# An antibody Fv against an HxlR family regulator

The target is an HxlR family transcriptional regulator from Pseudomonadota.

Target sequence: MRTEMTATSEREVPMPRRPEVCPVEDWLSFLGHRWNALVLWQLSAGPKRHGDLMARLPGITAKVLSERLDGLSRRGLVERDAVAAFPRGVVYSLTSGGRQVVAILDQFETLPQSFARLDAAL

The site is mostly helical, spanning one stretch around W41 and another around D106, with a loop that carries E109. It offers both hydrophobic surface and charged groups. The binder is an antibody Fv.

Starting design: VH: EVQLVESGGGLVQPGGSLRLSCAASGFTFSYYYDHWVRQAPGKGLEWVASIDSENGITSYADSVKGRFTISADTSKNTAYLQMNSLRAEDTAVYYCARSLPTLFSLLANQPIARFQYWGQGTLVTVSS VL: DIQMTQSPSSLSASVGDRVTITCRASQSVAFFLAWYQQKPGKAPKLLIYSADKLQSGVPSRFSGSRSGTDFTLTISSLQPEDFATYYCQQYFEAPLTFGQGTKVEIK

Modelled complex:
């Protein structure tokens, strides 16, 4: 009940949404975990097995990759399929939601490298 | 008005060496990749080498590995290509290029890029 | 290594024509594909990045599209200044590779 006591301005300032009900803050937190974006990036070029992803992402452990794939799957960004052809196993691929997230992340390159350094050039 | 200017091209005998320079000016970016791309007379574009000078990461085409070395002197805003053991098939116009990193190139720590800025090229002719 | 195959190798068209150039990757590069224009005696110029994004300062008559591993550069109404050679380039992984080029000649 602390926020009701701060009404000294001309207008009341609403409380920001809590993270557990704010989809934007929740997504920013999730995508900020290491490897999530890199796994999505690699899968953007097509389906891959766990070992293929390990080879493409030096430094990731098998345990961490499995945890990331599980998290991405729970978020509906990655799906897995059994492959009957030799060698048998599981193939991971992006969902349409996963492809949408990769496209959004790609737009980071349109931001300046640093706003502070833009000022220094002036 | 950003500018890349190559220099150091010329005529050299097979087995010889040559050093190309790429002087950059007008760039306000503090983090970028430098590249060399070559074009044999009447032929298409071929990527040669890339460098992330901030992290010391280099990458080379198989055709030049062990013979060419890309480097940079950030204090001079200049990239270099040291070419050794030159062959006739190395005859080309050599372009330098500069690119901004992408989110994925940064996360992967690889100087993979599209080429946003180009110099006008310098001709290297390898002939006896 | 990812090979990029362009077609046609050359074409002739009239001012005002719609021109399409295709580029096929030997394996998926997702949308990490660029298109360049090169005029005789000049350095290449970036036209399109991320398969379909127009580079700043490039006329809106240029566009790109992707279907799987097939990429298309379209010039909706060819202008006299568009005669050039066009290259695709993948930047998903090293080695960075270009298509062989497509020469566009104006009748």

Heavy- and light-chain residues carry the prefixes H: and L:, and unprefixed residues belong to the target. Numbering runs sequentially along each chain, without an antibody scheme. Every structure and binding outcome here is computed, and none is measured. Each round modifies the best design so far, called the reference, and is compared with it.

## Around D106 and the adjoining loop

Round 1 makes the substitutions H:F29→L in CDR-H1 and L:Y91→R in CDR-L3. Neither original residue holds a steady contact with the target. Once they are introduced, the Fv becomes a tighter binder in the prediction, and this design becomes the reference. L:R91 forms a salt bridge with D106, and L:F32 now leans against the same aspartate, while H:L29 makes no steady contact. A long, positive side chain suits an acidic partner, so the bridge is a plausible explanation, though the two changes are not tested separately.

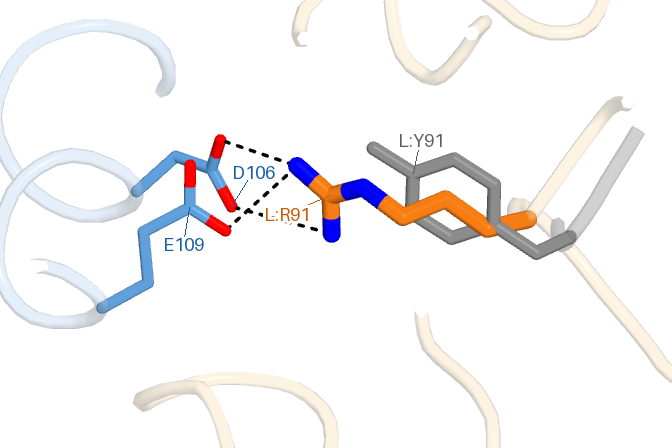
L:Y91→R near D106 and E109, with the old side chain gray, the new one orange and target residues blue. Here and below, any dashes link polar atoms that lie close in one sampled model; a bond that most other predictions lack is treated as absent in the text.

Round 2 tries H:L100→I and H:L103→N in CDR-H3. H:L100 only grazes E109, while H:L103 rests against F108. The pair is flagged for a large predicted affinity loss. The variant has no reliable placement on the target, so its contacts cannot be read. Putting a polar amide beside an aromatic ring probably sacrifices hydrophobic contact, though the isoleucine may also disturb the loop.

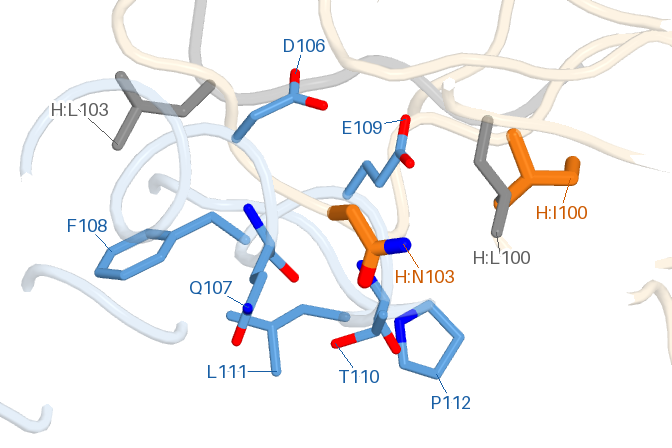
H:L103→N and H:L100→I near F108 and E109, with the variant overlaid on the earlier pose.

Round 3 combines H:L29→V and H:T102→F. H:L29 has no steady target contact, and H:T102 brushes D106 and E109. Predicted affinity shows a steep decline from the reference. The binding geometry becomes uncertain. A phenyl ring may fit poorly between acidic groups where a small hydroxyl-bearing residue sat, but the valine could share the blame.

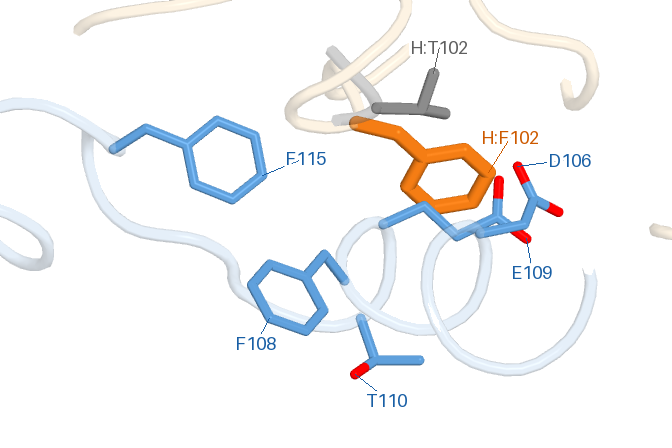
H:T102→F near D106 and E109, with the variant overlaid on the earlier pose.

## The light-chain loops and the helical face

Round 4 introduces L:S28→T and L:F31→S in CDR-L1. L:S28 lies against A45 and hydrogen-bonds to its backbone, while L:F31 covers V102, A103 and D106. The computed verdict is that binding worsens. The Fv adopts a different pose, in which L:T28 touches Q42 and A45 without the hydrogen bond and L:S31 scarcely reaches D106. Either lost interaction could matter, and the shift makes them hard to separate.

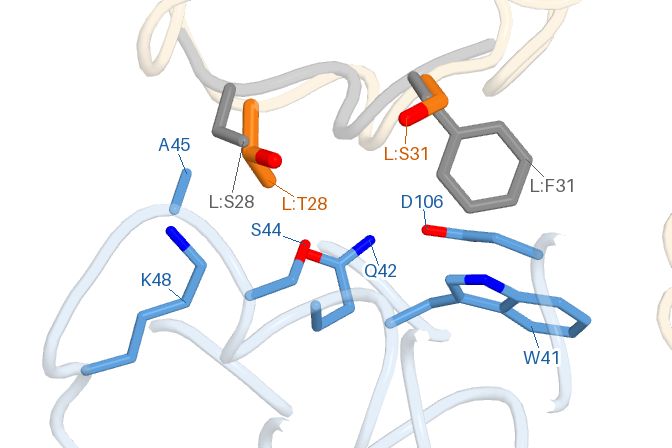
L:S28→T and L:F31→S near A45 and D106, with the old binder overlaid on the new pose.

Round 5 makes H:L107→W and L:F92→L. H:L107 contacts L38, and L:F92 lies across W41, Q42 and A45. With these changes, the Fv is predicted to be a much weaker binder, and no trustworthy complex emerges. Tryptophan may be too bulky beside L38, or leucine may fail to replace the broad aromatic face next to W41.

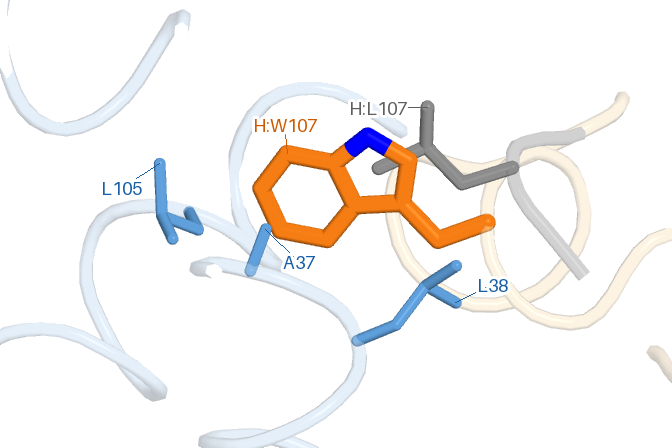
H:L107→W near A37, L38 and L105, with the variant overlaid on the earlier pose.

Round 6 pairs L:S28→F with L:E93→Q. The serine hydrogen-bonds to the A45 backbone, and the glutamate forms a salt bridge with R56. The prediction flags a severe affinity loss and leaves the pose unresolved. Phenylalanine has no hydroxyl and glutamine has no charge, so the variant probably gives up both polar anchors at once.

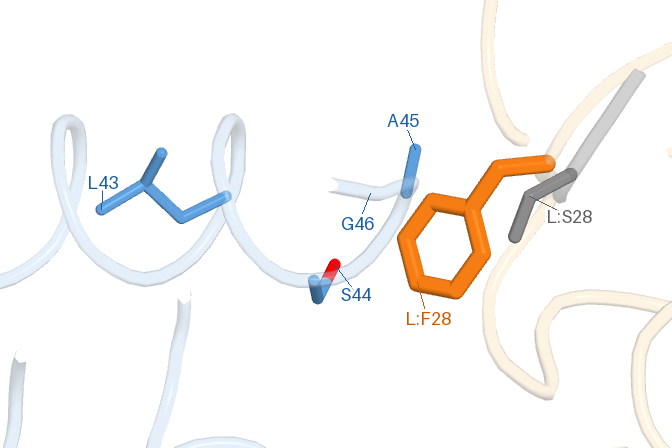
L:S28→F near S44, A45 and G46, with the variant overlaid on the earlier pose.

Round 7 tests H:L106→M and L:F31→N. H:L106 has no steady contact, whereas L:F31 sits on V102, A103 and D106. Expected affinity shows no real departure from the reference, which is retained. L:N31 loses the ring's contacts, and H:M106 reaches L111. The gain may offset the loss, or the ring may matter less than its contacts suggest.

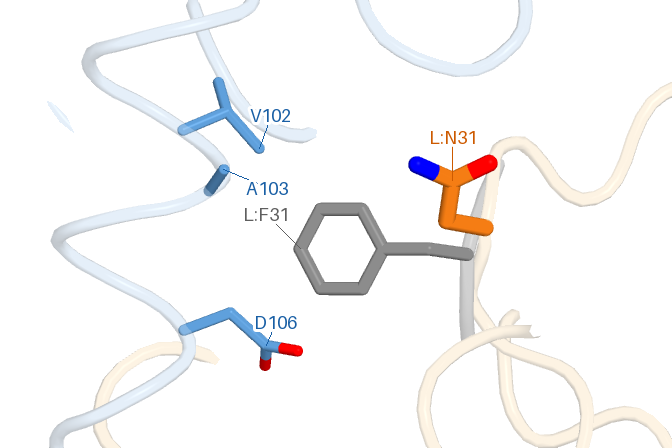
L:F31→N beside V102, A103 and D106.

Round 8 makes L:F31→D, again replacing the ring over V102, A103 and D106, along with L:S50→N, at a serine that hydrogen-bonds to D106. Modelled binding worsens. L:N50 keeps that hydrogen bond, but L:D31 finds no steady partner. Since the similarly shaped asparagine is tolerated in round 7, repulsion from D106 is a reasonable suspect, although the accompanying substitutions differ.

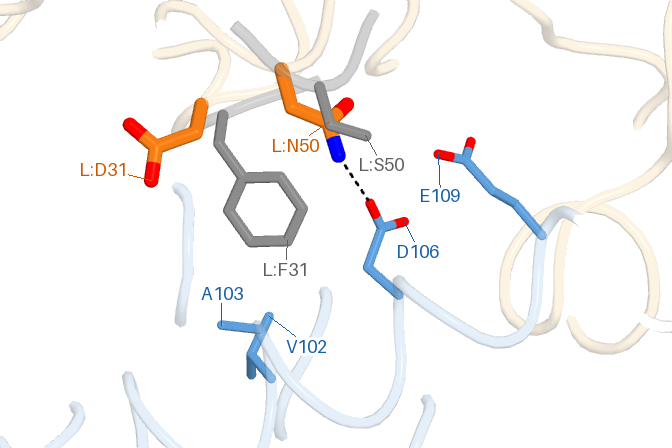
L:F31→D and L:S50→N near V102, A103, D106 and E109.

Round 9 combines H:T102→L, at the light contact with D106 and E109, and L:F31→I, over V102, A103 and D106. Once both are in place, predicted binding becomes far weaker, with no dependable pose. As in round 3, a larger hydrophobic residue replaces H:T102, which hints that this spot prefers something small or polar. The isoleucine's part remains unknown.

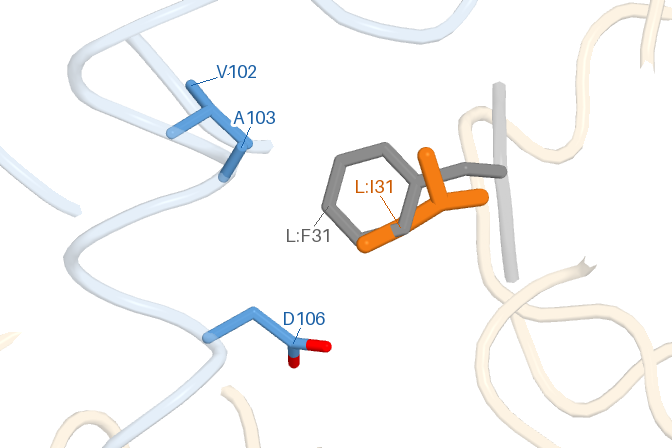
L:F31→I near V102, A103 and D106, with the variant overlaid on the earlier pose.

## The surface around W41

Round 10 tries H:L107→G and H:I112→L, whose original side chains touch L38 and W41 respectively. The pair draws a flag for a major loss of predicted affinity, and the Fv cannot be placed with confidence. Glycine removes a hydrophobic side chain and may loosen CDR-H3. Together with round 5, this suggests that H:107 needs a medium-sized residue, though neither round isolates it.

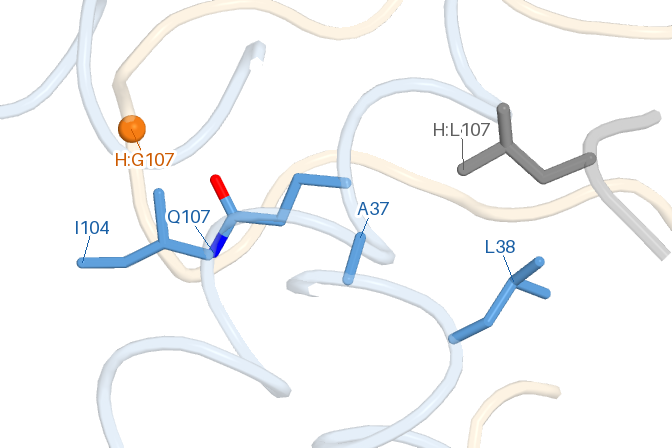
H:L107→G near A37 and L38, with the variant overlaid on the earlier pose.

Round 11 introduces L:S28→R and L:F32→W. L:S28 bonds to the A45 backbone, and L:F32 touches W41 and D106. Computed affinity falls far below that of the reference. The resulting pose is too doubtful to interpret. Arginine may be unable to reproduce serine's short-range hydrogen bond, and the larger indole may crowd W41.

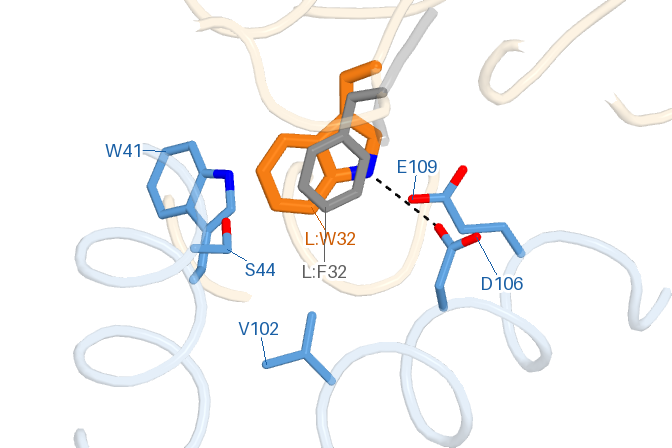
L:F32→W near W41, S44, V102 and D106.

Round 12 makes H:F104→L and H:A108→L. The phenylalanine spans A37, W41, V102, L105 and D106, while the alanine touches only W41. The verdict is greatly improved predicted binding, and this design becomes the reference. H:L108 now covers A37, L38 and W41. H:L104 keeps only L105 and D106, but both it and H:L103 gain backbone hydrogen bonds with L105. H:L100 settles against E109 and H:T102 against D106, while H:L107 leaves L38. Redistributing hydrophobic bulk seems to let the loop seat more closely.

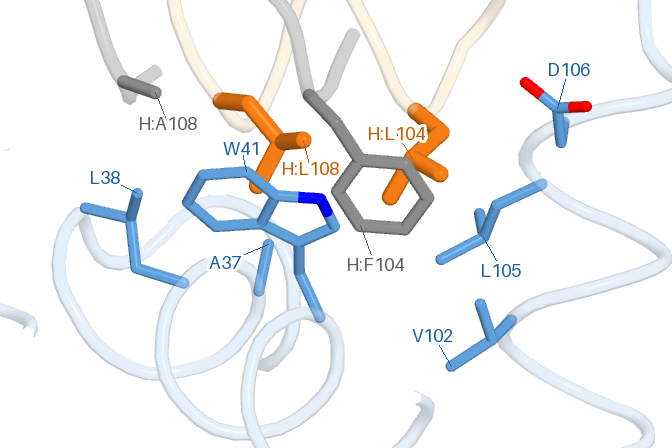
H:F104→L and H:A108→L among A37, L38, W41, V102, L105 and D106.

Round 13 pairs H:Q110→R with H:I112→L. The glutamine lies against W41, which the isoleucine now only skims. With these substitutions the Fv is expected to bind more tightly, and the variant becomes the reference. Both new side chains contact W41, and H:T28 gains a contact with A116. Arginine can lie favorably along an indole, and leucine's different branching may improve the fit. The presence of H:L112 here also points suspicion toward the glycine in round 10, albeit in a different background.

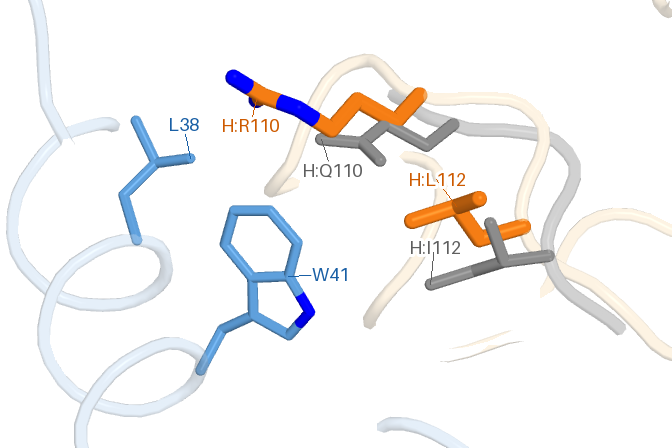
H:Q110→R and H:I112→L beside L38 and W41.

## CDR-H3 and its flanking contacts

Round 14 tests H:L29→W and H:L108→Y. In this reference H:L29 touches P112, and H:L108 nestles among A37, L38 and W41. The flag is for a sharp drop in predicted affinity, and no credible pose is found. Both substitutions put large rings where leucine fits, so crowding at either position could be responsible.

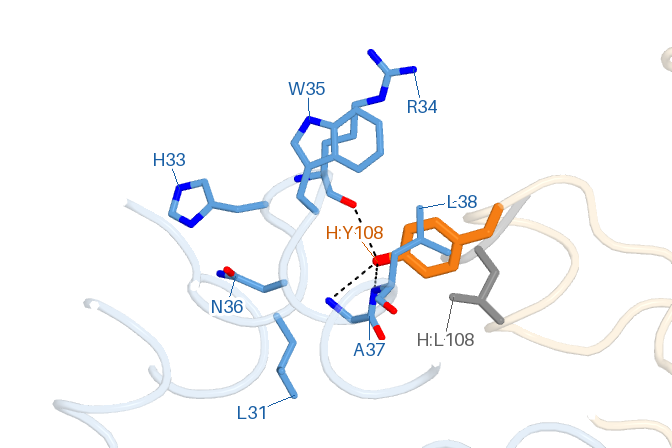
H:L108→Y near R34, A37 and L38.

Round 15 makes H:P101→L and L:S28→Q. The proline's backbone hydrogen-bonds with T110, and the serine bonds to the A45 backbone. Predicted affinity declines greatly from the reference. H:L101 keeps the T110 bonds, L:Q28 touches A45 without a hydrogen bond, and H:T28 loses A116. These modest changes do not fully explain so large a drop; losing proline's rigidity may contribute.

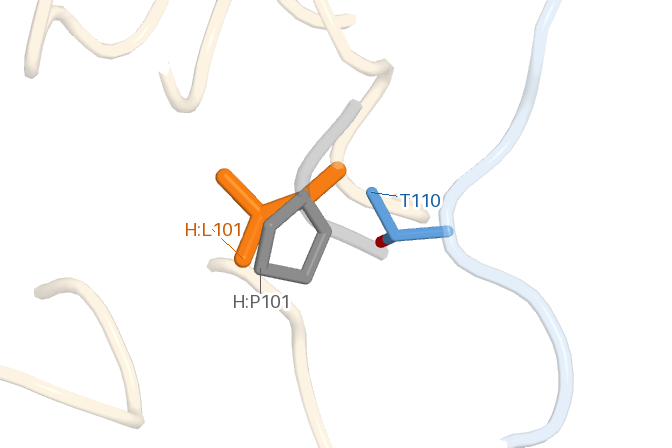
H:P101→L beside T110.

Round 16 combines H:Y31→N, at a position with no steady contact, and H:L104→F, where leucine touches L105 and D106 and bonds to the L105 backbone. Computed binding holds about steady, and the reference stays. H:F104 regains A37, W41 and V102 while keeping the backbone bond, H:N31 makes no steady contact, and H:T28 loses A116. Either residue therefore seems acceptable at H:104. This hints that H:L108 matters more in round 12, without isolating it.

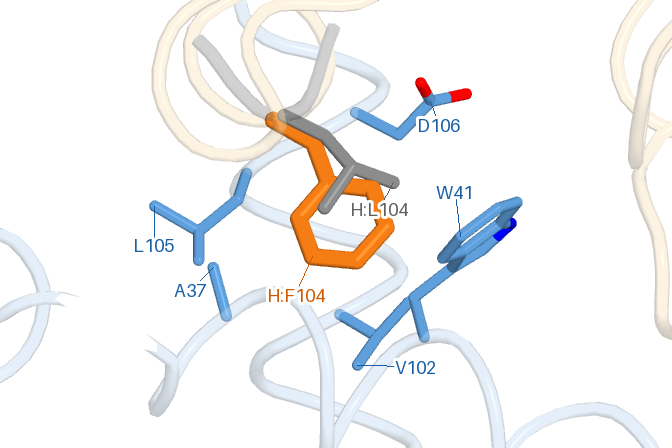
H:L104→F among A37, W41, V102, L105 and D106.

## The whole interface

The best design comes from round 13 and carries H:F29→L, H:F104→L, H:A108→L, H:Q110→R, H:I112→L and L:Y91→R. It is predicted to bind far better than the start, with a confidently modelled interface.

Final design: VH: EVQLVESGGGLVQPGGSLRLSCAASGFTLSYYYDHWVRQAPGKGLEWVASIDSENGITSYADSVKGRFTISADTSKNTAYLQMNSLRAEDTAVYYCARSLPTLLSLLLNRPLARFQYWGQGTLVTVSS VL: DIQMTQSPSSLSASVGDRVTITCRASQSVAFFLAWYQQKPGKAPKLLIYSADKLQSGVPSRFSGSRSGTDFTLTISSLQPEDFATYYCQQRFEAPLTFGQGTKVEIK

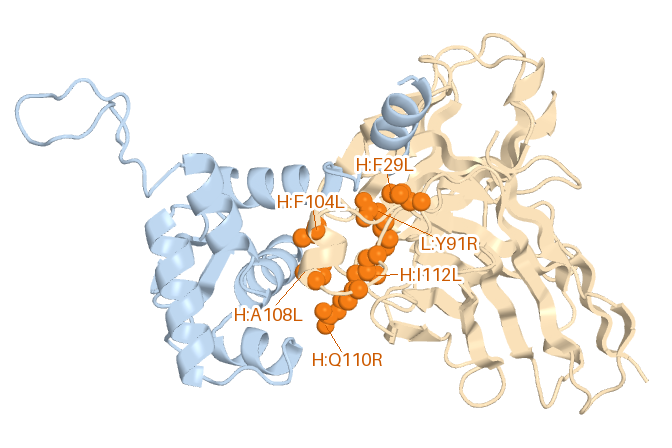
The final complex, with the target pale blue, the binder pale orange and side chains that differ from the start as orange spheres.

The predictions favor a binder that covers the hydrophobic patch of A37, L38, W41 and L105 with medium-sized aliphatic side chains, notably leucines at H:103, H:107 and H:108, with leucine or phenylalanine at H:104. W41 is further enclosed by H:R110, H:L112, L:F32 and L:F92. CDR-H3 also hydrogen-bonds through its backbone to L105, F108 and T110.

Around this core, they favor matched charges: L:R91 with D106, H:R114 with E109 and L:E93 with R56. Small hydroxyl-bearing residues suit H:102, beside D106, and L:28, where serine bonds to the A45 backbone. Every variant that replaces either one fares worse in the predictions.

Because substitutions always come in pairs, the cautions are provisional. The predictions disfavor large rings at H:107, H:108 and H:102, glycine at H:107, a polar residue at H:103, replacement of H:P101, and a negative charge at L:31 facing D106.